Target, an SRPBCC domain-containing protein from Bacteroidota: MESSNYHKTIEVIGNSRDAMKKISQINHWWKNDFSGRAEKLNDTFIVPFTAPSFVDFIVSEEIPGKKLVWKVTDCFLPWFQDKKEWNNTEVVFELSENKGKTRIDFTHVGLVPQMECFEVCQNGWNGHINALMKFINEGIGIPA

Starting binder, a 64-residue minibinder: NERKEKIFKKLQKEFNIEDEELLAEIYSFLDFFFGSFGGDLDDETVYKTTKKTVERLIEEHKKR

Predicted complex (target, then binder):
């Protein structure tokens, strides 16, 4: 049984506290119309897609410059059989600083190969995390 | 974004999709996949990934 969560590591320029602030600026790298706040423990936010689709989050853990966890509290993903497939999964950012650069370990806990959306969600995240890296390094989180 | 629109038109053409409800469903899926920024993915990966889901959506639509 080889079930492992989606994971991607990137390295960005700058310190971890600045990187973490930019992670929370979801409107610059993932979805420009998100609403709420994604920074401090117990902040809540919504990442909307074409109606009626959405994902609701709460910040369930926040350690400045080191760790940020977004827990999915509800969702509606109509393109899959389980329309609430992301419920109770967690998006985890772990940051570590080394010599003017920051390593970001991104994990979607619960996004495993057995999930219907895995291939789609894996490739979606690959794209979004690359946009995050560009946003942090170059100030670019621009639609193609 | 431009990539989303390009892929949407390509998929619509490839499968000759005319049903408005199905087109809206496909478009909303692409919004989910791309988000606002489209990411830095190669065209082959994007096409293969999105095509698989679109094929399933077409199949599900036929059962309605």
């Amino acid at each position: 049984m080889e079930s492992s969560n989606y994971h991607k590591t990137i390295e960005v320029i700058g310190n971890s506290r600045d990187a973490m602030k930019k992670i929370s600026q979801i409107n610059h790298w993932w979805k420009n119309d998100f609403s709420g706040r994604a920074e401090k423990l117990n902040d809540t936010f919504i990442v909307p897609f074409t109606a009626p689709s959405f994902v609701d989050f709460i910040v369930s853990e926040e350690i400045p410059g080191k760790k940020l966890v977004w827990k999915v509290t509800d969702c509606f993903l109509p393109w899959f059989q389980d329309k609430k497939e992301w419920n109770n999964t967690e998006v985890v950012f772990e940051l570590s600083e080394n010599k003017g650069k920051t390593r970001i370990d991104f994990t979607h806990v619960g996004l495993v190969p057995q999930m219907e959306c895995f291939e789609v969600c894996q490739n979606g995240w690959n794209g979004h995390i690359n946009a995050l890296m560009k946003f942090i390094n170059e100030g670019i989180g621009i639609p193609a | 974004n431009e990539r989303k629109e390009k892929i949407f038109k390509k998929l619509q053409k490839e499968f000759n999709i005319e049903d408005e409800e199905l087109l809206a469903e496909i478009y909303s899926f692409l919004d989910f996949f791309f988000g606002s920024f489209g990411g830095d993915l190669d065209d082959e990966t994007v096409y293969k990934t999105t095509k698989k889901t679109v094929e399933r959506l077409i199949e599900e639509h036929k059962k309605r």

The site centers on a hydrophobic patch of the target formed by F49, L77, W79, F80, W86, V120 and C121, flanked by the N27 to N32 segment and the helix carrying E119 through K134. The binder meets it with its second and third helices and the loop between them. Every structure and outcome here reflects a computed view of the interface, and none is a laboratory measurement. Each mutant is built on the best design so far, called the baseline, and replacements always refer to the binder.

With D31T, F37Y and D40L, the binder is predicted to bind the target less avidly. Binder D31 gives up a salt bridge to target K31 and hydrogen bonds to target T50, and L40 cannot reproduce the salt bridge from D40 to target K134. Binder F37 lies against target N27 through W30, whereas Y37 only grazes the opposite helix in a shifted pose. All three positions lose contacts, so the cost cannot be assigned to one.

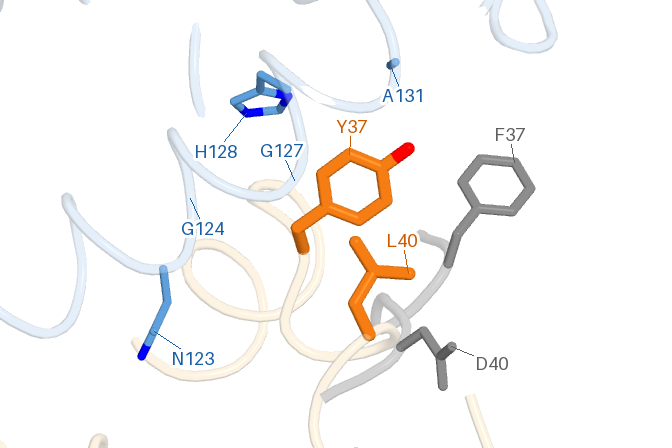
F37Y and D40L near target N123, G124, G127 and H128, with the old binder overlaid on the new pose, old side chains in gray, new ones in orange and target residues in blue. Throughout, dashed lines are the polar contacts of just the one model drawn; a bond that most other predictions lack is treated as absent in the text.

F29L, F33V and L41F yield a binder that is predicted to grip the target more firmly than the baseline. Binder L29 keeps target W79 but releases V120, V33 only brushes the helix that F33 rested on, and F41 reaches target G127 instead of N123. On the binder's third helix, V46 gains target N123, T49 trades V120 for E119, and T53 gains W79. Removing two bulky rings may let that helix settle more favorably, even though binder D31 loses its salt bridge. This mutant becomes the baseline.

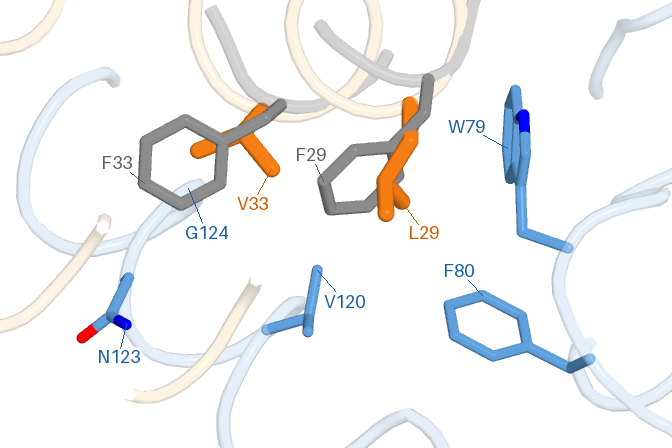
F33V and F29L with target W79, F80, V120, N123 and G124.

The pair F32V and D40N is predicted to make a much worse binder, and no reliable pose emerges. In the baseline, binder F32 sits among target F49, L77, W79, F80, W86 and C121, while D40 touches target N130 and shares a backbone hydrogen bond with it. Valine is likely too short to fill the aromatic pocket, but the lost charge at position 40 may also contribute.

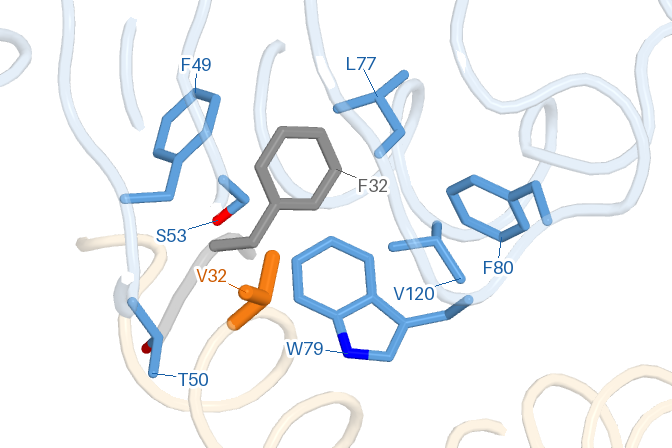
F32V with target F49, L77, W79, F80 and V120.

Introducing E25Y and D40N sharply lowers the predicted affinity. Binder E25 has a backbone hydrogen bond with target W79, whereas Y25 merely skims P78 and W79, and N40 finds no lasting partner. The pose shifts, and binder F32 slips away from target L77, W86 and C121. D40N now appears in two large losses, which suggests that an acid near target K134 is useful, though neither mutant tests it alone.

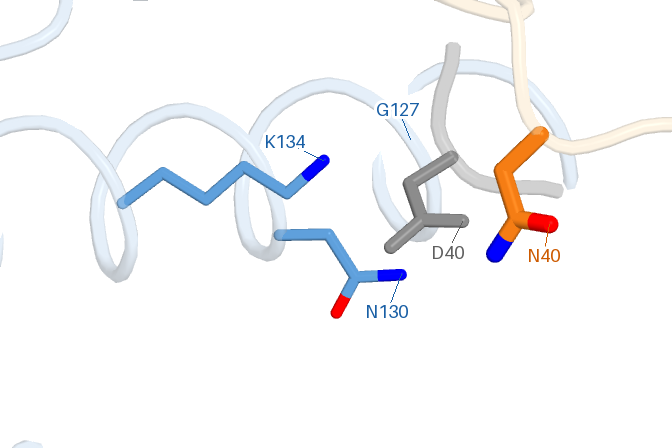
D40N with target G127, N130 and K134.

Built into the baseline, F37V and E60M are expected to loosen binding considerably. Binder V37 still touches target H28, W29 and W30 and adds I142, but it no longer reaches N27. Position 60 is marginal with either side chain, and binder R56 loses target Q81. The contacts change little for so large a drop. A plausible reading is that valine covers this surface less fully than a flat phenyl ring.

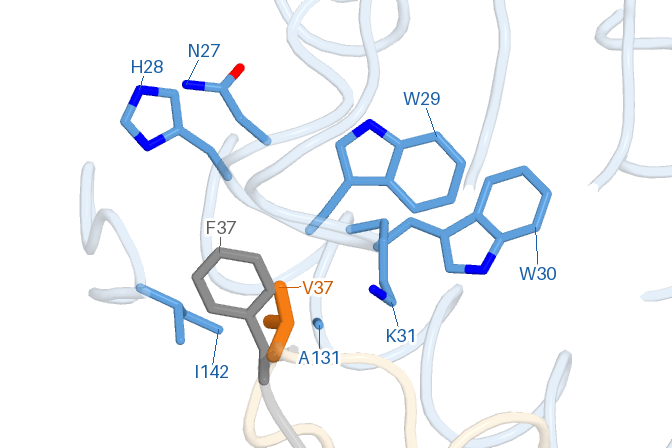
F37V with target N27, H28, W29, W30 and I142.

For L29F, F32L and R56I, the predicted direction of binding is steeply downward, with no dependable pose. Phenylalanine at 29 is compatible with a pose in the starting design, so suspicion falls more on the other two replacements. Leucine lacks the broad ring that binder F32 sets into the target's pocket. Isoleucine cannot supply the salt bridge from binder R56 to target E116 or its hydrogen bond to the W79 backbone.

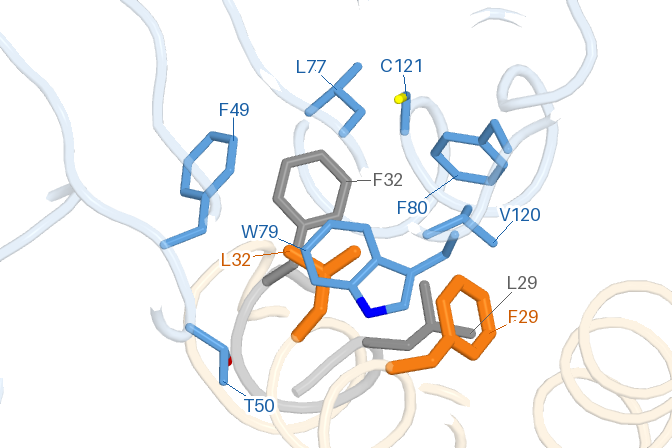
F32L and L29F with target F49, L77, W79, F80, V120 and C121.

With E25D and L29I, the binder is expected to bind far less avidly. Binder I29 still lies on target W79, but D25 loses the backbone hydrogen bond with that residue. Nearby, binder S28 loses its own hydrogen bond to W79 and its contact with target T50, and F32 parts from target F80. Both replacements look conservative, yet a shorter acid and a β-branched side chain are each less comfortable in a helix and may disturb the fit around the tryptophan.

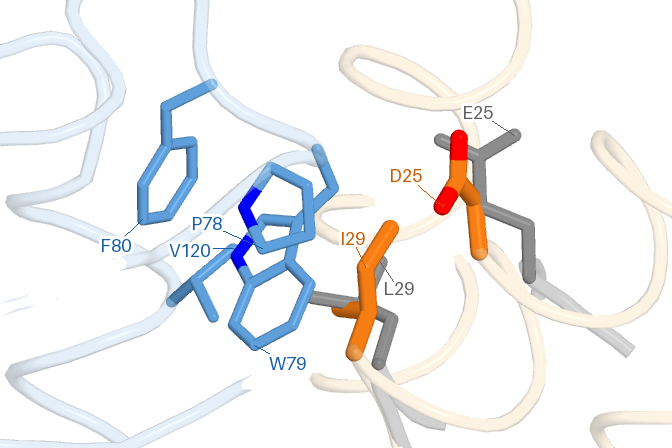
L29I and E25D with target P78, W79, F80 and V120.

F34L and S36I give a binder modelled to hold the target much less firmly. Binder F34 makes only a glancing contact with target H128, but S36 pairs backbone to backbone with target W30 and hydrogen bonds to N32. I36 makes none of these bonds and lies against target F49 instead. In the shifted pose, binder F32 also loses target W86. A bulky side chain without a hydroxyl seems poorly suited to this close polar contact, although F34L may share the cost.

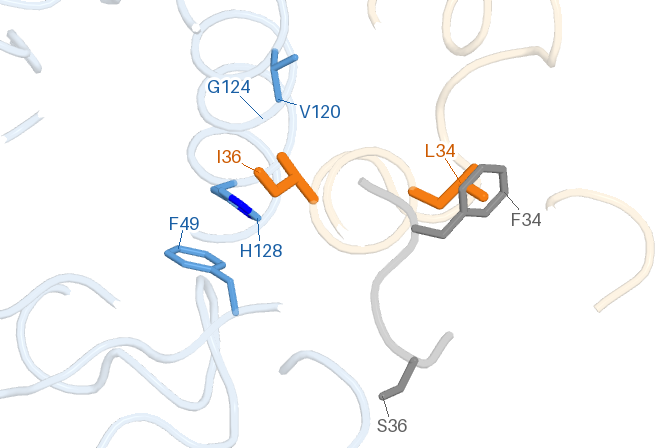
S36I and F34L near target F49, V120, G124 and H128, with the old binder overlaid on the new pose.

T50F together with E60G is predicted to make a worse binder. The original binder residues only brush target V120 and Q81, respectively, and neither new residue holds a contact. Elsewhere, binder D40 loses target N130 and V46 loses N123. The effect may be indirect, since a large ring and a flexible glycine could each unsettle the binder's third helix.

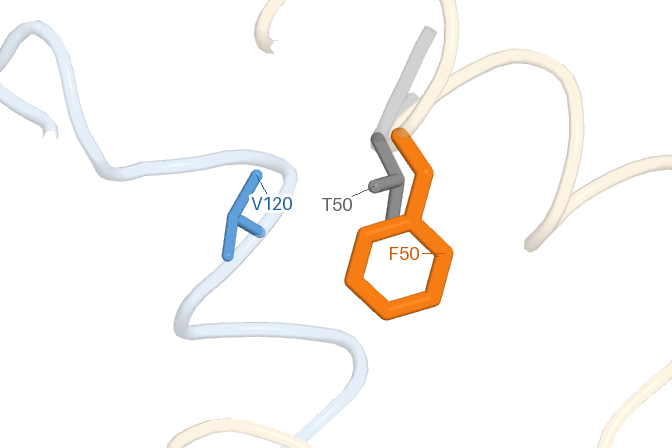
T50F with target V120.

Introducing T49A and T53V raises the computed affinity. Binder A49 gives up threonine's hydrogen bond to target N123, but touches V120 as well as E119. Binder V53 keeps the contacts of T53 with target W79 and F80 while presenting a methyl group in place of a hydroxyl. A small, less polar helix face plausibly suits this hydrophobic surface, though the two contributions are not separated. Binder F41 no longer rests on target G127. Both replacements are carried into the new baseline.

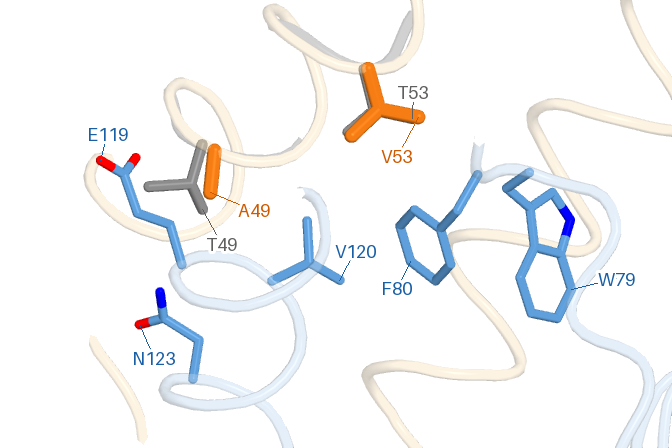
T53V and T49A with target W79, F80, E119, V120 and N123.

Added to this baseline, A49P and L57I are predicted to loosen binding. Binder I57 touches target W79 as leucine does, but P49 keeps only E119 and drops V120. Binder F32 also loses target V120, and D40 loses N130. Proline has no backbone NH and may bend the helix where it meets the target.

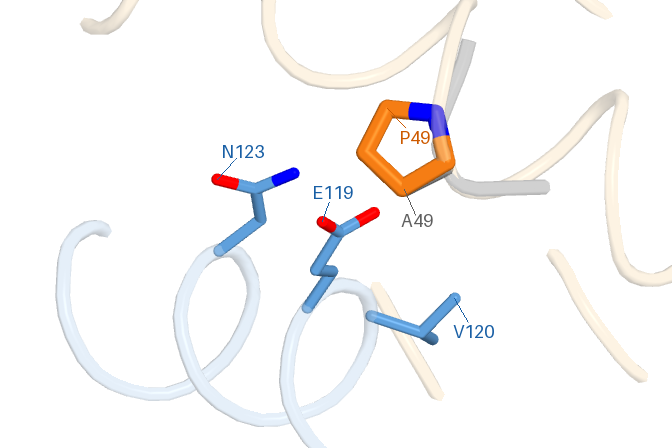
A49P with target E119, V120 and N123.

For A24Y, S28A and S36P, predicted binding moves downward. Binder Y24 creates contacts with target T50 and A51, including a hydrogen bond to the A51 backbone. Against that, binder A28 cannot hydrogen bond to target W79, and E25 loses its backbone bond there too. Binder P36 stays against target K31 and N32 and gains a backbone bond with A144, but forfeits the hydrogen bonds to W30 and N32. The new contacts apparently do not compensate for those lost.

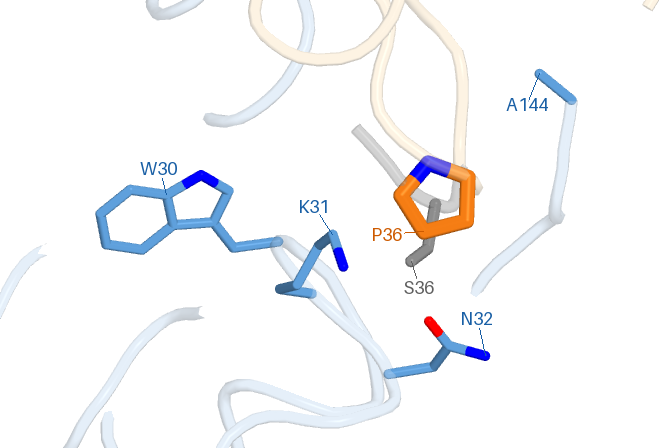
S36P with target W30, K31, N32 and A144.

With only A24Y and S36P, the binder is still predicted to bind less avidly than the baseline. Binder S28 is retained and Y24 again reaches target T50 and the A51 backbone, while P36 touches K31, N32 and P143 without serine's hydrogen bonds. S28A is therefore not needed for a decline. Proline, having neither a hydroxyl nor an amide hydrogen to donate, is the likelier cause.

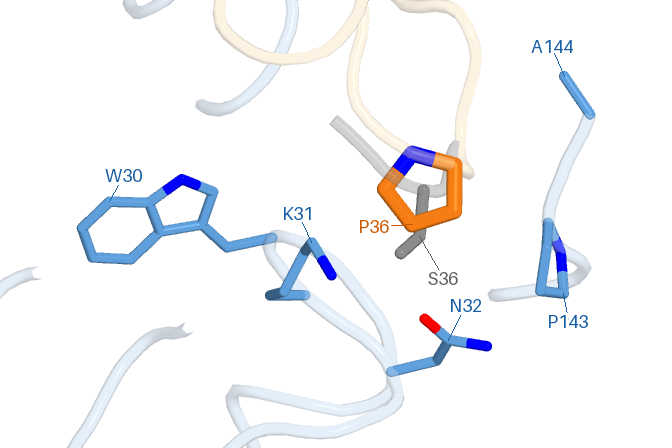
S36P with target W30, K31, N32, P143 and A144.

S28A, F34L and S36P yield a binder with a weaker predicted grip. Binder L34 grazes target H128 much as F34 does, A28 and E25 again lack their hydrogen bonds to target W79, and P36 is only loosely in touch with W30, K31 and N32. S36P is the one replacement shared by these three declining mutants. Together with the isoleucine result, this points to the hydrogen bonding of serine as the feature that matters.

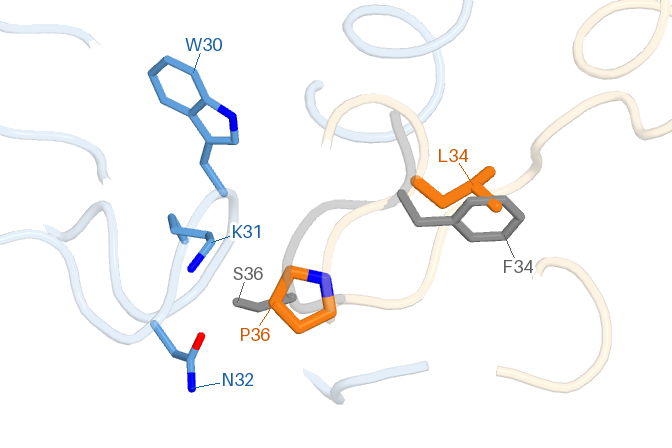
S36P and F34L with target W30, K31 and N32.

The combination of A49M and E60Q is expected to give a much worse binder. Binder M49 touches target E119 and V120 just as alanine does, and position 60 has no persistent contact before or after. Binder F32 loses target V120 and R56 loses Q81, while F37 gains the target's C-terminal tail. These changes do not readily explain the size of the drop, though a long methionine may hold the two helices apart.

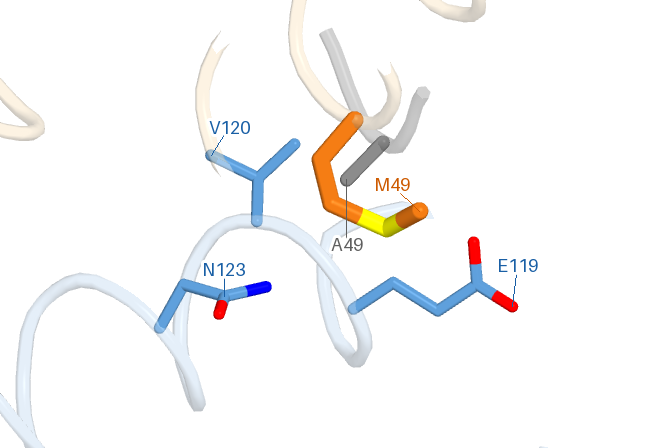
A49M with target E119, V120 and N123.

Introducing K52L and R56Q lowers the expected affinity. Binder K52 forms a salt bridge with target E119, and L52 has no stable contact. Binder R56 pairs with target E116, hydrogen bonds to the W79 backbone and lies along F80 and Q81, whereas Q56 scarcely reaches Q81 and E116. Removing both positive charges leaves this acidic edge without its partners, a likely source of the loss.

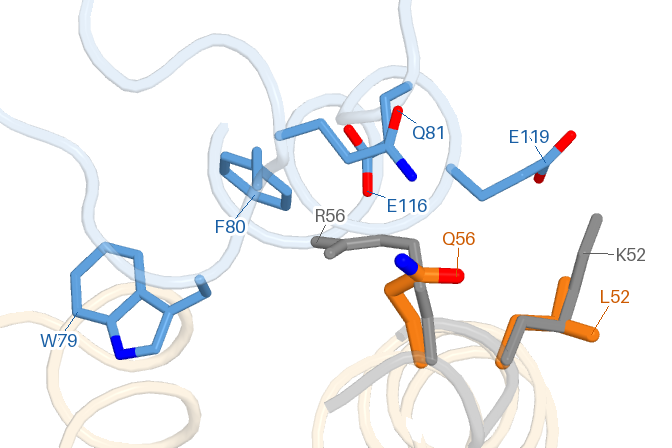
R56Q and K52L with target W79, F80, Q81, E116 and E119.

The best design overall carries F29L, F33V, L41F, T49A and T53V. It has a confidently modelled interface and is predicted to bind better than the start: NERKEKIFKKLQKEFNIEDEELLAEIYSLLDFVFGSFGGDFDDETVYKATKKVVERLIEEHKKR

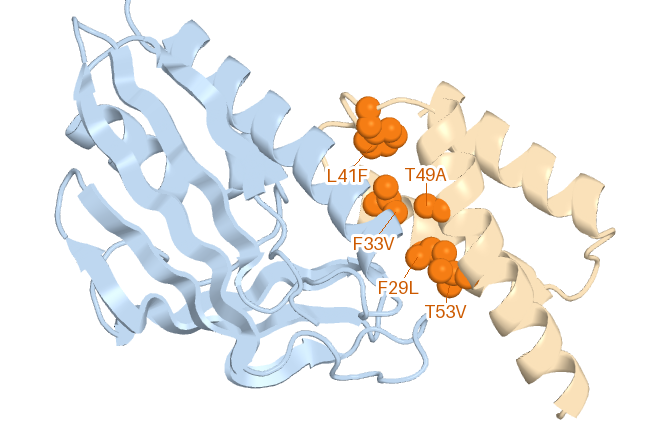
The final complex, with the target in pale blue, the binder in pale orange and the side chains that differ from the start as orange spheres.

The predictions favor phenylalanine at binder position 32, filling the pocket of target F49, L77, W79, F80, W86 and C121, and another at 37, lying against target N27 through W30. Around target W79, they favor nonpolar packing from binder L29, V53 and L57, with hydrogen bonds from E25, S28 and R56. Facing the target helix, they favor small side chains, valine at 33 and alanine at 49. At the polar rim, they favor binder S36 for target W30 and N32, D31 for T50, D40 for N130 and K134, and positive charges at 52 and 56 for E119 and E116.

They disfavor shrinking F32 or F37, putting proline or a bulky side chain at 36 or 49, and neutralizing the charges at the rim. Because every mutant combines replacements, these preferences are inferences from patterns, and are best supported where several mutants agree.